Changing a nanobody against an XRE family regulator

The target is an XRE family transcriptional regulator from Eubacteriales.

Target sequence: MKKAKSTGELTNAIIQTTDIKGYISDNDKEFIHKPFHTILMDIIVEKDLDNKDVIEKSSLNRVYFYHLLSGKRKPSRNKVIQLAFGLGLDLDETQQLLKISRMKELYSKLKRDAIIIYAISNKMSLVEAEILLEEEDAEIICT

Starting nanobody, numbered sequentially along its chain: EVQLVESGGGVVQPGGSLRLSCVASRIFDDDNLMAWYRQTPGNQRDWLATIDDDGTTSYADSVKGRFTVSRDNAKNTVYLQMNSLRPEDTALYYCRDFMDDYWGQGTLVTVSS

A model of the two together, with the target as the first chain:
């Protein structure tokens, strides 16, 4: 796997450049080019996952999951969180998926997000996470 | 239960073309996502192309512009047209029903002079 520059390195280079067009041309490979559905397929294949299991564990509708894979639909933030559970992602992978999807990362100073971080880090199921969210009067994920 | 049967593999010289077929044992319905993969010995299966029920396609960068996936739902068949073949395209080619997780048994493509 080719080593990628950190976002901090990229941000510093952007801040310091006097030639934004040159920076963009020179750093084309660092930009996100893949659509979400391709990223989703890559994860499923890379982790050798069964789509039936992903659907069950994410509590997604089968037709909706099909639309995500075919590129007909883009997910909301909650749907990306459901996918994190369905795909068995750890916290780093979940945060990366949220970031690539242009969604706000889970933030530990927000109670709802803290509970979700805890659930993912402790390998809890989506159902278990939903119960914990309800117990703490936080908005549930599956709406 | 779905059975998928690939055919059309064979031996071809570099620069040549082959068309693979994948016949399904039952009618393709809505939400059908068909995919082509290939595998070389000792390696994982590599995704090549996908076609949905509307005919929308996507391709891996390694084959984009050379391979074309198509479907004929009346025949329950998906095709992979492979042009400008290279020795590194030598592999066992599989068809997959991505949504229902069925694989075919594969058809061998050998590209050699």
């Amino acid at each position: 796997m080719k080593k990628a520059k950190s976002t901090g390195e990229l941000t510093n280079a952007i801040i310091q450049t006097t030639d934004i067009k040159g920076y963009i041309s020179d750093n084309d490979k660092e930009f996100i080019h893949k659509p979400f559905h391709t990223i989703l397929m890559d994860i499923i294949v890379e982790k050798d996952l069964d789509n039936k299991d992903v659907i069950e564990k994410s509590s997604l509708n089968r037709v909706y999951f099909y639309h995500l894979l075919s590129g007909k639909r883009k997910p909301s933030r909650n749907k990306v969180i459901q996918l994190a559970f369905g795909l068995g992602l750890d916290l780093d992978e979940t945060q990366q998926l949220l970031k690539i999807s242009r969604m706000k990362e889970l933030y530990s100073k927000l109670k709802r997000d803290a509970i979700i971080i805890y659930a993912i880090s402790n390998k809890m199921s989506l159902v278990e996470a939903e119960i914990l969210l309800e117990e703490e009067d936080a908005e549930i994920i599956c709406t | 239960e779905v059975q998928l049967v690939e055919s059309g593999g064979g031996v071809v010289q570099p620069g040549g073309s082959l068309r693979l077929s994948c016949v399904a044992s039952r009618i393709f319905d809505d939400d059908n996502l068909m995919a082509w993969y290939r595998q070389t010995p000792g390696n994982q299966r590599d995704w090549l192309a996908t076609i949905d029920d509307d005919g929308t396609t996507s391709y891996a960068d390694s084959v984009k512009g050379r391979f074309t996936v198509s479907r004929d739902n009346a025949k329950n068949t998906v095709y992979l047209q492979m042009n400008s073949l290279r020795p590194e395209d030598t592999a066992l080619y599989y068809c997959r029903d991505f949504m229902d997780d069925y694989w075919g048994q594969g058809t061998l493509v050998t590209v050699s002079s």

All structures and binding effects described here are computed, not measured.

Problem 1. The binder's D54, in CDR2, forms a salt bridge with target K72. What does D54->W do?

Solution. It is predicted to diminish binding, so the starting nanobody remains the working design. The variant has no reliable pose, but losing a negative charge beside the lysine is a plausible cost.

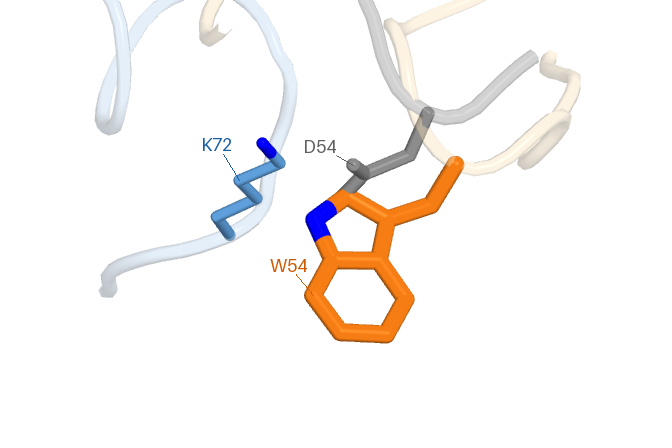
D54->W near target K72, with the old side chain gray, the new one orange and the target blue. Throughout, dashed lines are the polar contacts of just the one model drawn; the discussion ignores those that don't recur across predictions.

Problem 2. Binder D52, also in CDR2, rests against target Y66 and pairs with K72. How does D52->E fare?

Solution. Predicted affinity is lower, and the change is dropped. No dependable pose emerges. Since glutamate keeps the charge, its extra length may be the difficulty.

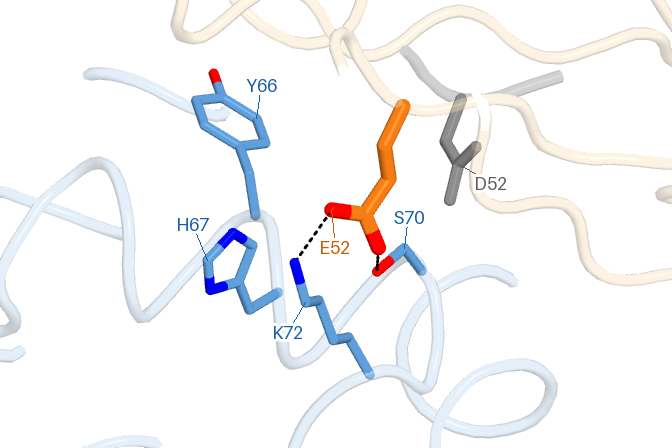
D52->E beside target Y66, H67, S70 and K72.

Problem 3. Binder S58, in CDR2, only grazes target H37. What follows from S58->F?

Solution. This is predicted to boost binding greatly, and F58 enters the working design. The ring lies against H37, probably supplying contact surface that serine is too small to offer.

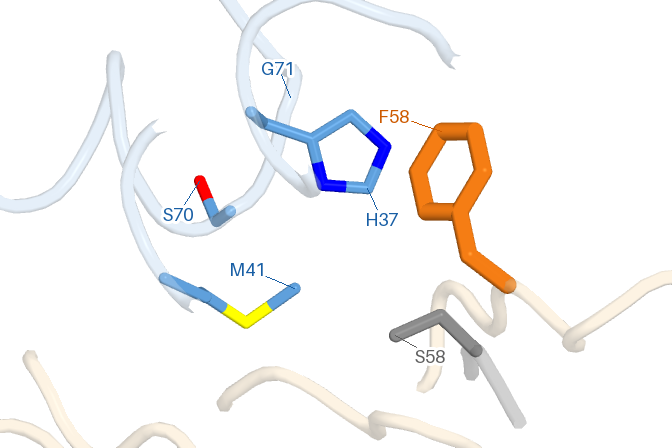
S58->F with target H37, M41, S70 and G71.

Problem 4. Binder D31, in CDR1, touches target Y66. Binder F98, in CDR3, sits among target M41, I44, V45 and L69, with a backbone hydrogen bond to N51. What happens with D31->L and F98->W together?

Solution. The pair scores far below the working design and is discarded. L31 contacts target V63 instead, while W98 keeps the same partners. Other contacts appear, but binder L33 loses its packing on Y66, and binder D53 its hydrogen bonds there. The larger ring may shift the binder, though this round cannot separate the changes.

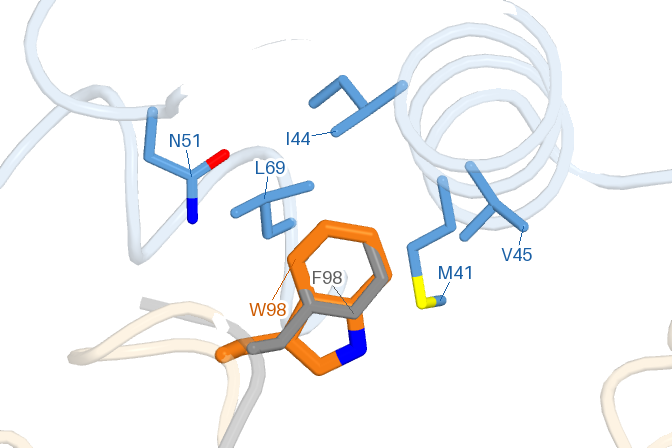
F98->W among target M41, I44, V45, N51 and L69.

Problem 5. In the working design, binder D52 still bridges to target K72. What is the effect of D52->G?

Solution. Predicted affinity is about the same, and D52 stays. Glycine gives up the salt bridge and just brushes Y66, while binder F58 gains contact with target G71. This bridge appears dispensable, so size may matter more here than charge.

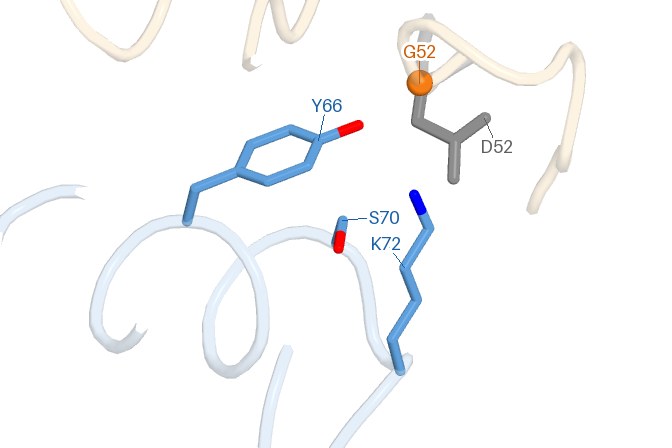
D52->G near target Y66, S70 and K72.

Problem 6. Binder N32, in CDR1, lightly touches target Y66, and binder D54 pairs with K72. How do N32->S and D54->E perform?

Solution. The predicted effect is strongly negative, and neither is kept. S32 makes a backbone hydrogen bond to Y66 and binder D31 gains a bridge to target R62, but E54 hardly meets K72, and binder W103 leaves target V45. Both replacements of D54 are consistent with its bridge mattering, although S32 could share the blame.

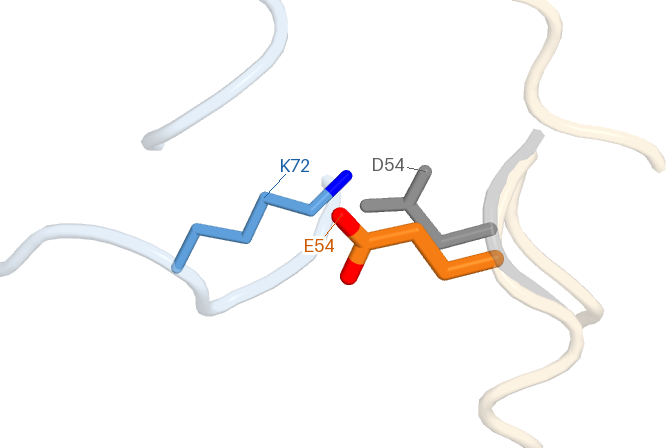
D54->E beside target K72.

Problem 7. Binder D53, in CDR2, packs against and hydrogen-bonds to target Y66 and bridges to K72. Binder F98 occupies the hydrophobic patch around target M41. What comes of D53->F with F98->Y?

Solution. Predicted affinity is much lower, so both are rejected. No trustworthy pose is found. Phenylalanine cannot make aspartate's polar side-chain contacts, and tyrosine may push a hydroxyl into nonpolar surroundings; either could be responsible.

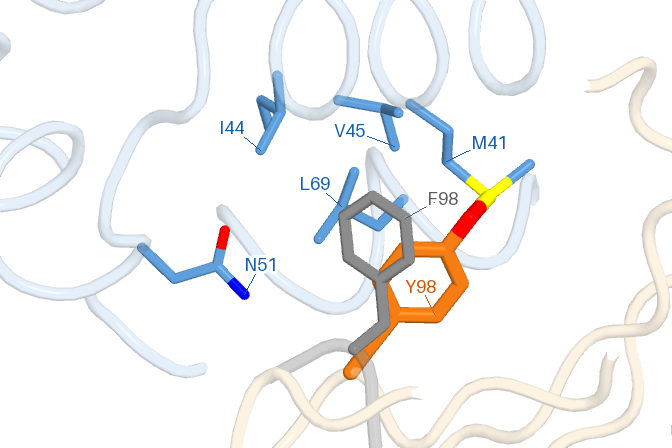
F98->Y with target M41, I44, V45, N51 and L69.

Problem 8. Binder D52 pairs with target K72, and binder D100, in CDR3, with target R62. What do D52->L and D100->S do?

Solution. They are predicted to diminish binding sharply and are left out. L52 touches target S70, S100 finds no lasting partner, and both bridges disappear. Binder W47 and T50 also lose target M41. Since glycine is tolerated at 52, leucine's bulk or the missing R62 bridge is the likelier cause.

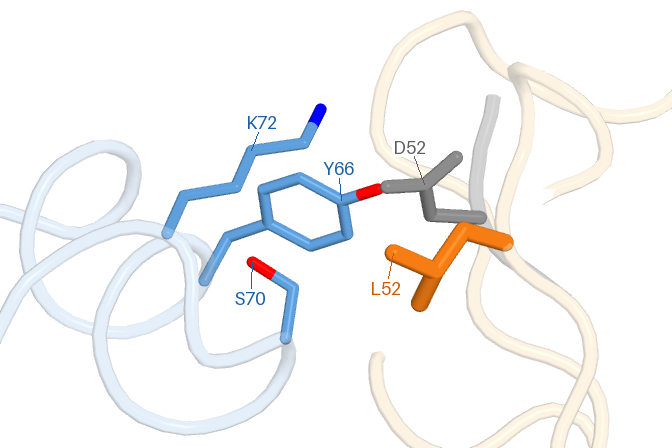
D52->L near target Y66, S70 and K72.

Problem 9. Binder L33, in CDR1, lies against target Y66, L69 and S70, and binder F58 against H37. How does L33->K with F58->L compare?

Solution. It scores far below the working design, which stands. The variant cannot be placed with confidence. A charge near the nonpolar L69, or the loss of the ring against H37, could explain the result.

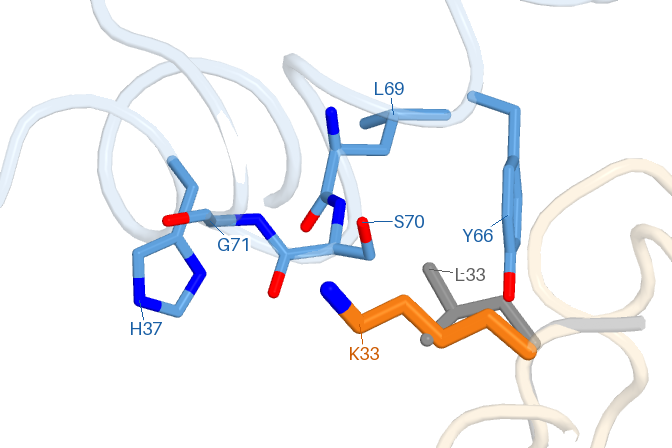
L33->K, with the variant laid onto the earlier design's pose, near target H37, Y66, L69, S70 and G71.

Problem 10. Binder D101, in CDR3, touches target D50 and N51 and hydrogen-bonds to the backbone and side chain of N51. What does D101->E bring?

Solution. The predicted effect is negative, and it is not adopted. E101 keeps those contacts, including the like-charge approach to D50. Binder M99 gains a backbone hydrogen bond to N51 but loses target F65. The longer acid may disturb the loop without relieving the repulsion.

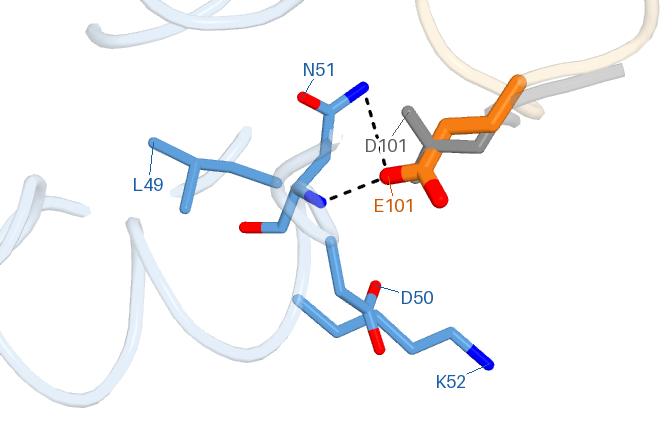
D101->E beside target L49, D50, N51 and K52.

Problem 11. Binder D52 bridges to target K72, while binder R96, in CDR3, skims target I44, V45 and N51. What results from D52->W and R96->W?

Solution. Predicted affinity is far lower, and the working design is unchanged. There is no convincing pose to inspect. Crowding at 52 would fit the other replacements there, but W96 may also contribute.

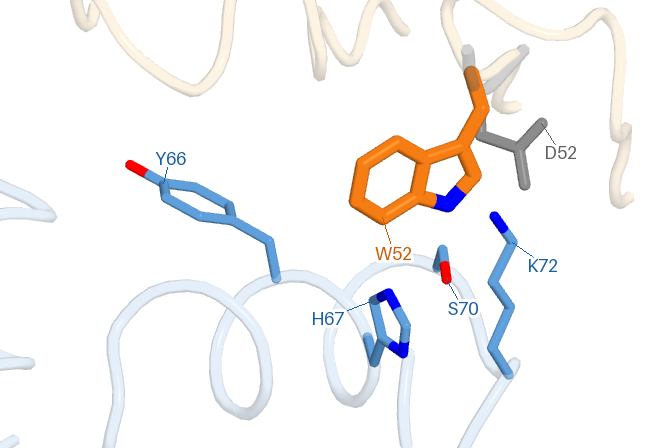
D52->W with target Y66, H67, S70 and K72.

Problem 12. Binder D31 contacts target Y66, and binder T50, in CDR2, contacts target M41. How do D31->E and T50->V fare?

Solution. Together they are predicted to diminish binding substantially, and both are set aside. E31 reaches target V63 as well as Y66, and V50 stays on M41. However, binder D53 stops packing against Y66, and binder F98 and W103 lose target V45. Looser packing may contribute, but the contacts do not clearly explain so large a drop.

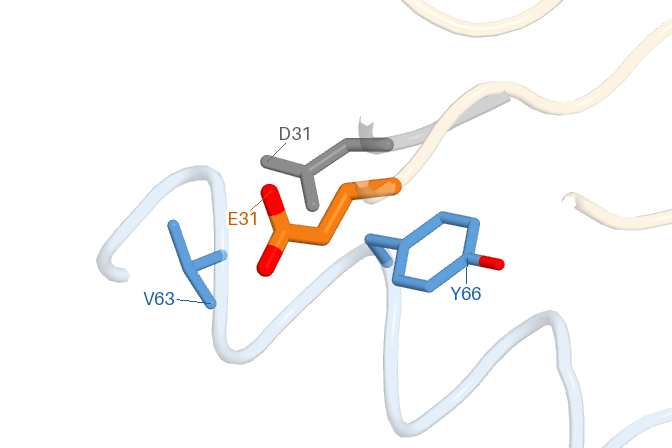
D31->E near target V63 and Y66.

Problem 13. Binder F98 nestles among target M41, I44, V45 and L69. What does F98->W do alone?

Solution. The predicted effect is strongly negative, so F98 remains. No reliable pose results, and the patch may lack room for the larger ring. This change could therefore account for round 4 without any harm from L31.

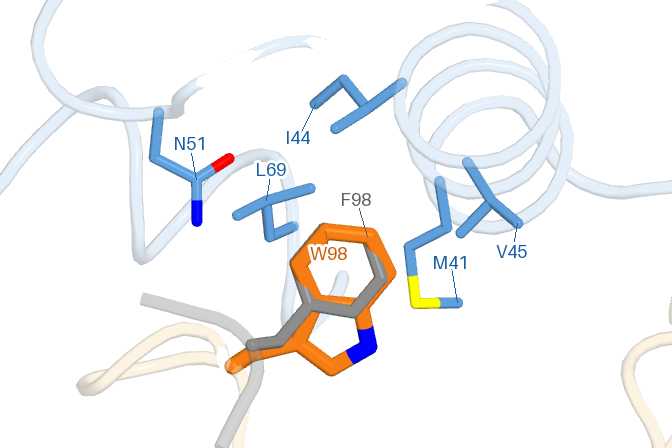
F98->W beside target M41, I44, V45, N51 and L69.

Problem 14. Binder D31 rests on target Y66. What is the effect of D31->Y?

Solution. Predicted affinity is higher, and Y31 joins the working design. It spans target V63 and Y66, although binder D53 loses its packing on Y66. An aromatic ring probably suits this largely nonpolar surface better than an acid does.

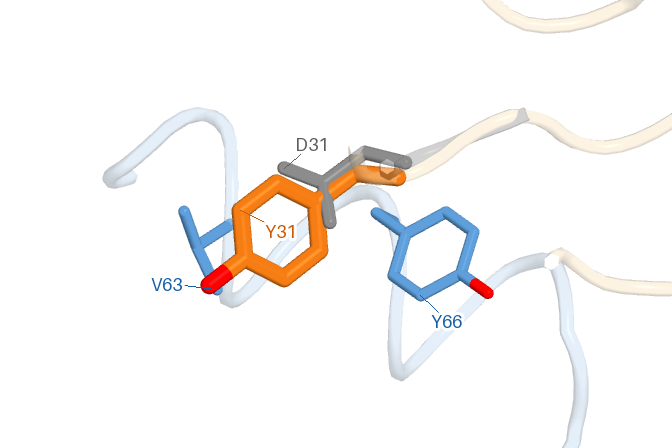
D31->Y with target V63 and Y66.

Problem 15. Binder R96 makes only glancing contact with target I44, V45 and N51, and binder D101 hydrogen-bonds to N51 beside target D50. What happens with R96->M and D101->Q?

Solution. The pair is predicted to boost binding, and both are carried forward. M96 has no stable target contact. Q101 retains the contacts with D50 and N51 and adds a hydrogen bond to the backbone of target L49. Binder M99 gains a backbone hydrogen bond to N51 and binder D53 packs against Y66 again, while some contacts with target V45 and F65 go. Relief of repulsion from D50 is a plausible reason, but neither change is tested alone.

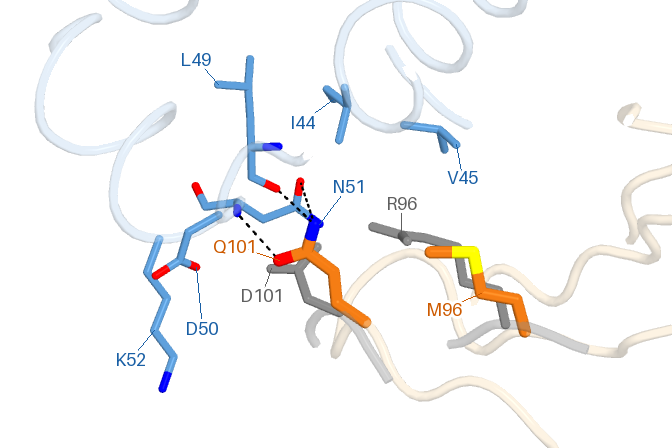
D101->Q and R96->M among target I44, V45, L49, D50, N51 and K52.

Problem 16. With Y31, M96 and Q101 in place, binder F98 still contacts target M41, I44, V45 and L69. How does F98->W fare in this setting?

Solution. It scores below the working design and is dropped. W98 keeps those partners and the backbone hydrogen bond to N51. Binder F58 gains target G71, while binder D53 loses its packing on Y66. The contacts explain little, though a poorer fit for the larger ring agrees with the earlier rounds.

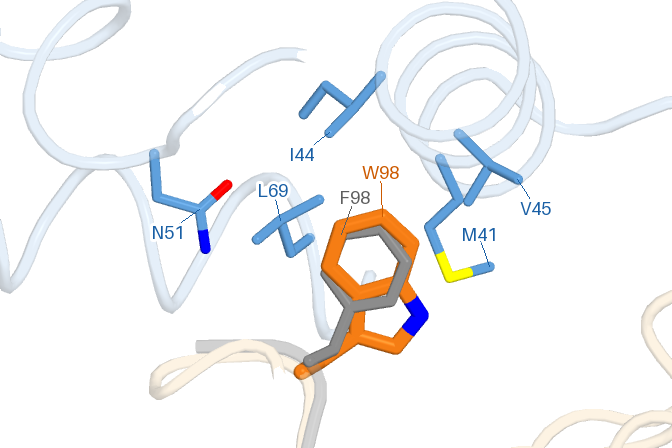
F98->W amid target M41, I44, V45, N51 and L69.

The best design overall carries D31->Y, S58->F, R96->M and D101->Q. Its predicted affinity is far higher than the starting nanobody's, and its interface is modelled with confidence.

Final sequence: EVQLVESGGGVVQPGGSLRLSCVASRIFDDYNLMAWYRQTPGNQRDWLATIDDDGTTFYADSVKGRFTVSRDNAKNTVYLQMNSLRPEDTALYYCMDFMDQYWGQGTLVTVSS

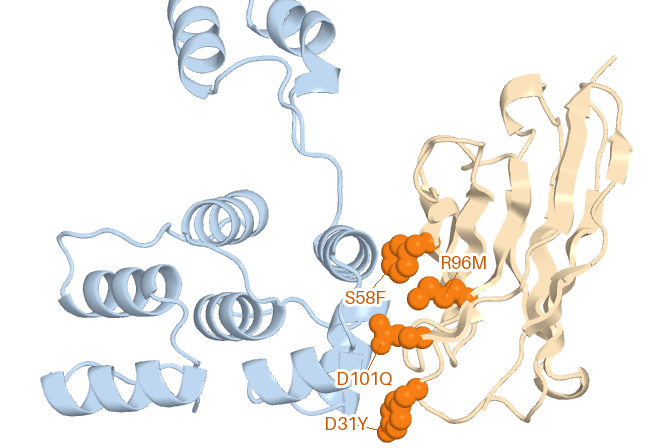
The whole final complex, with the target pale blue, the binder pale orange and the side chains that differ from the start as orange spheres.

The predictions favor a binder that covers this target's nonpolar surfaces with well-fitted rings: phenylalanine at 58 against target H37, tyrosine at 31 across V63 and Y66, and phenylalanine at 98 among M41, I44, V45 and L69. Binder L33, W47, T50 and M99 supply the surrounding packing. They also favor short acids facing the target's positive charges, with D53 and D54 at K72 and D100 at R62, although only D54 of these is tested alone. Binder position 52 seems to need a small residue more than a charged one. Beside target D50, the preference is for a neutral hydrogen-bonding glutamine at 101, accompanied by methionine at 96.

The predictions argue against tryptophan at binder positions 54 or 98 and against lengthening the acids at 52 or 101. Lysine at 33, valine at 50, bulky residues at 52 or 53, and tyrosine at 98 also look unfavorable, with less certainty because each appears only alongside another change.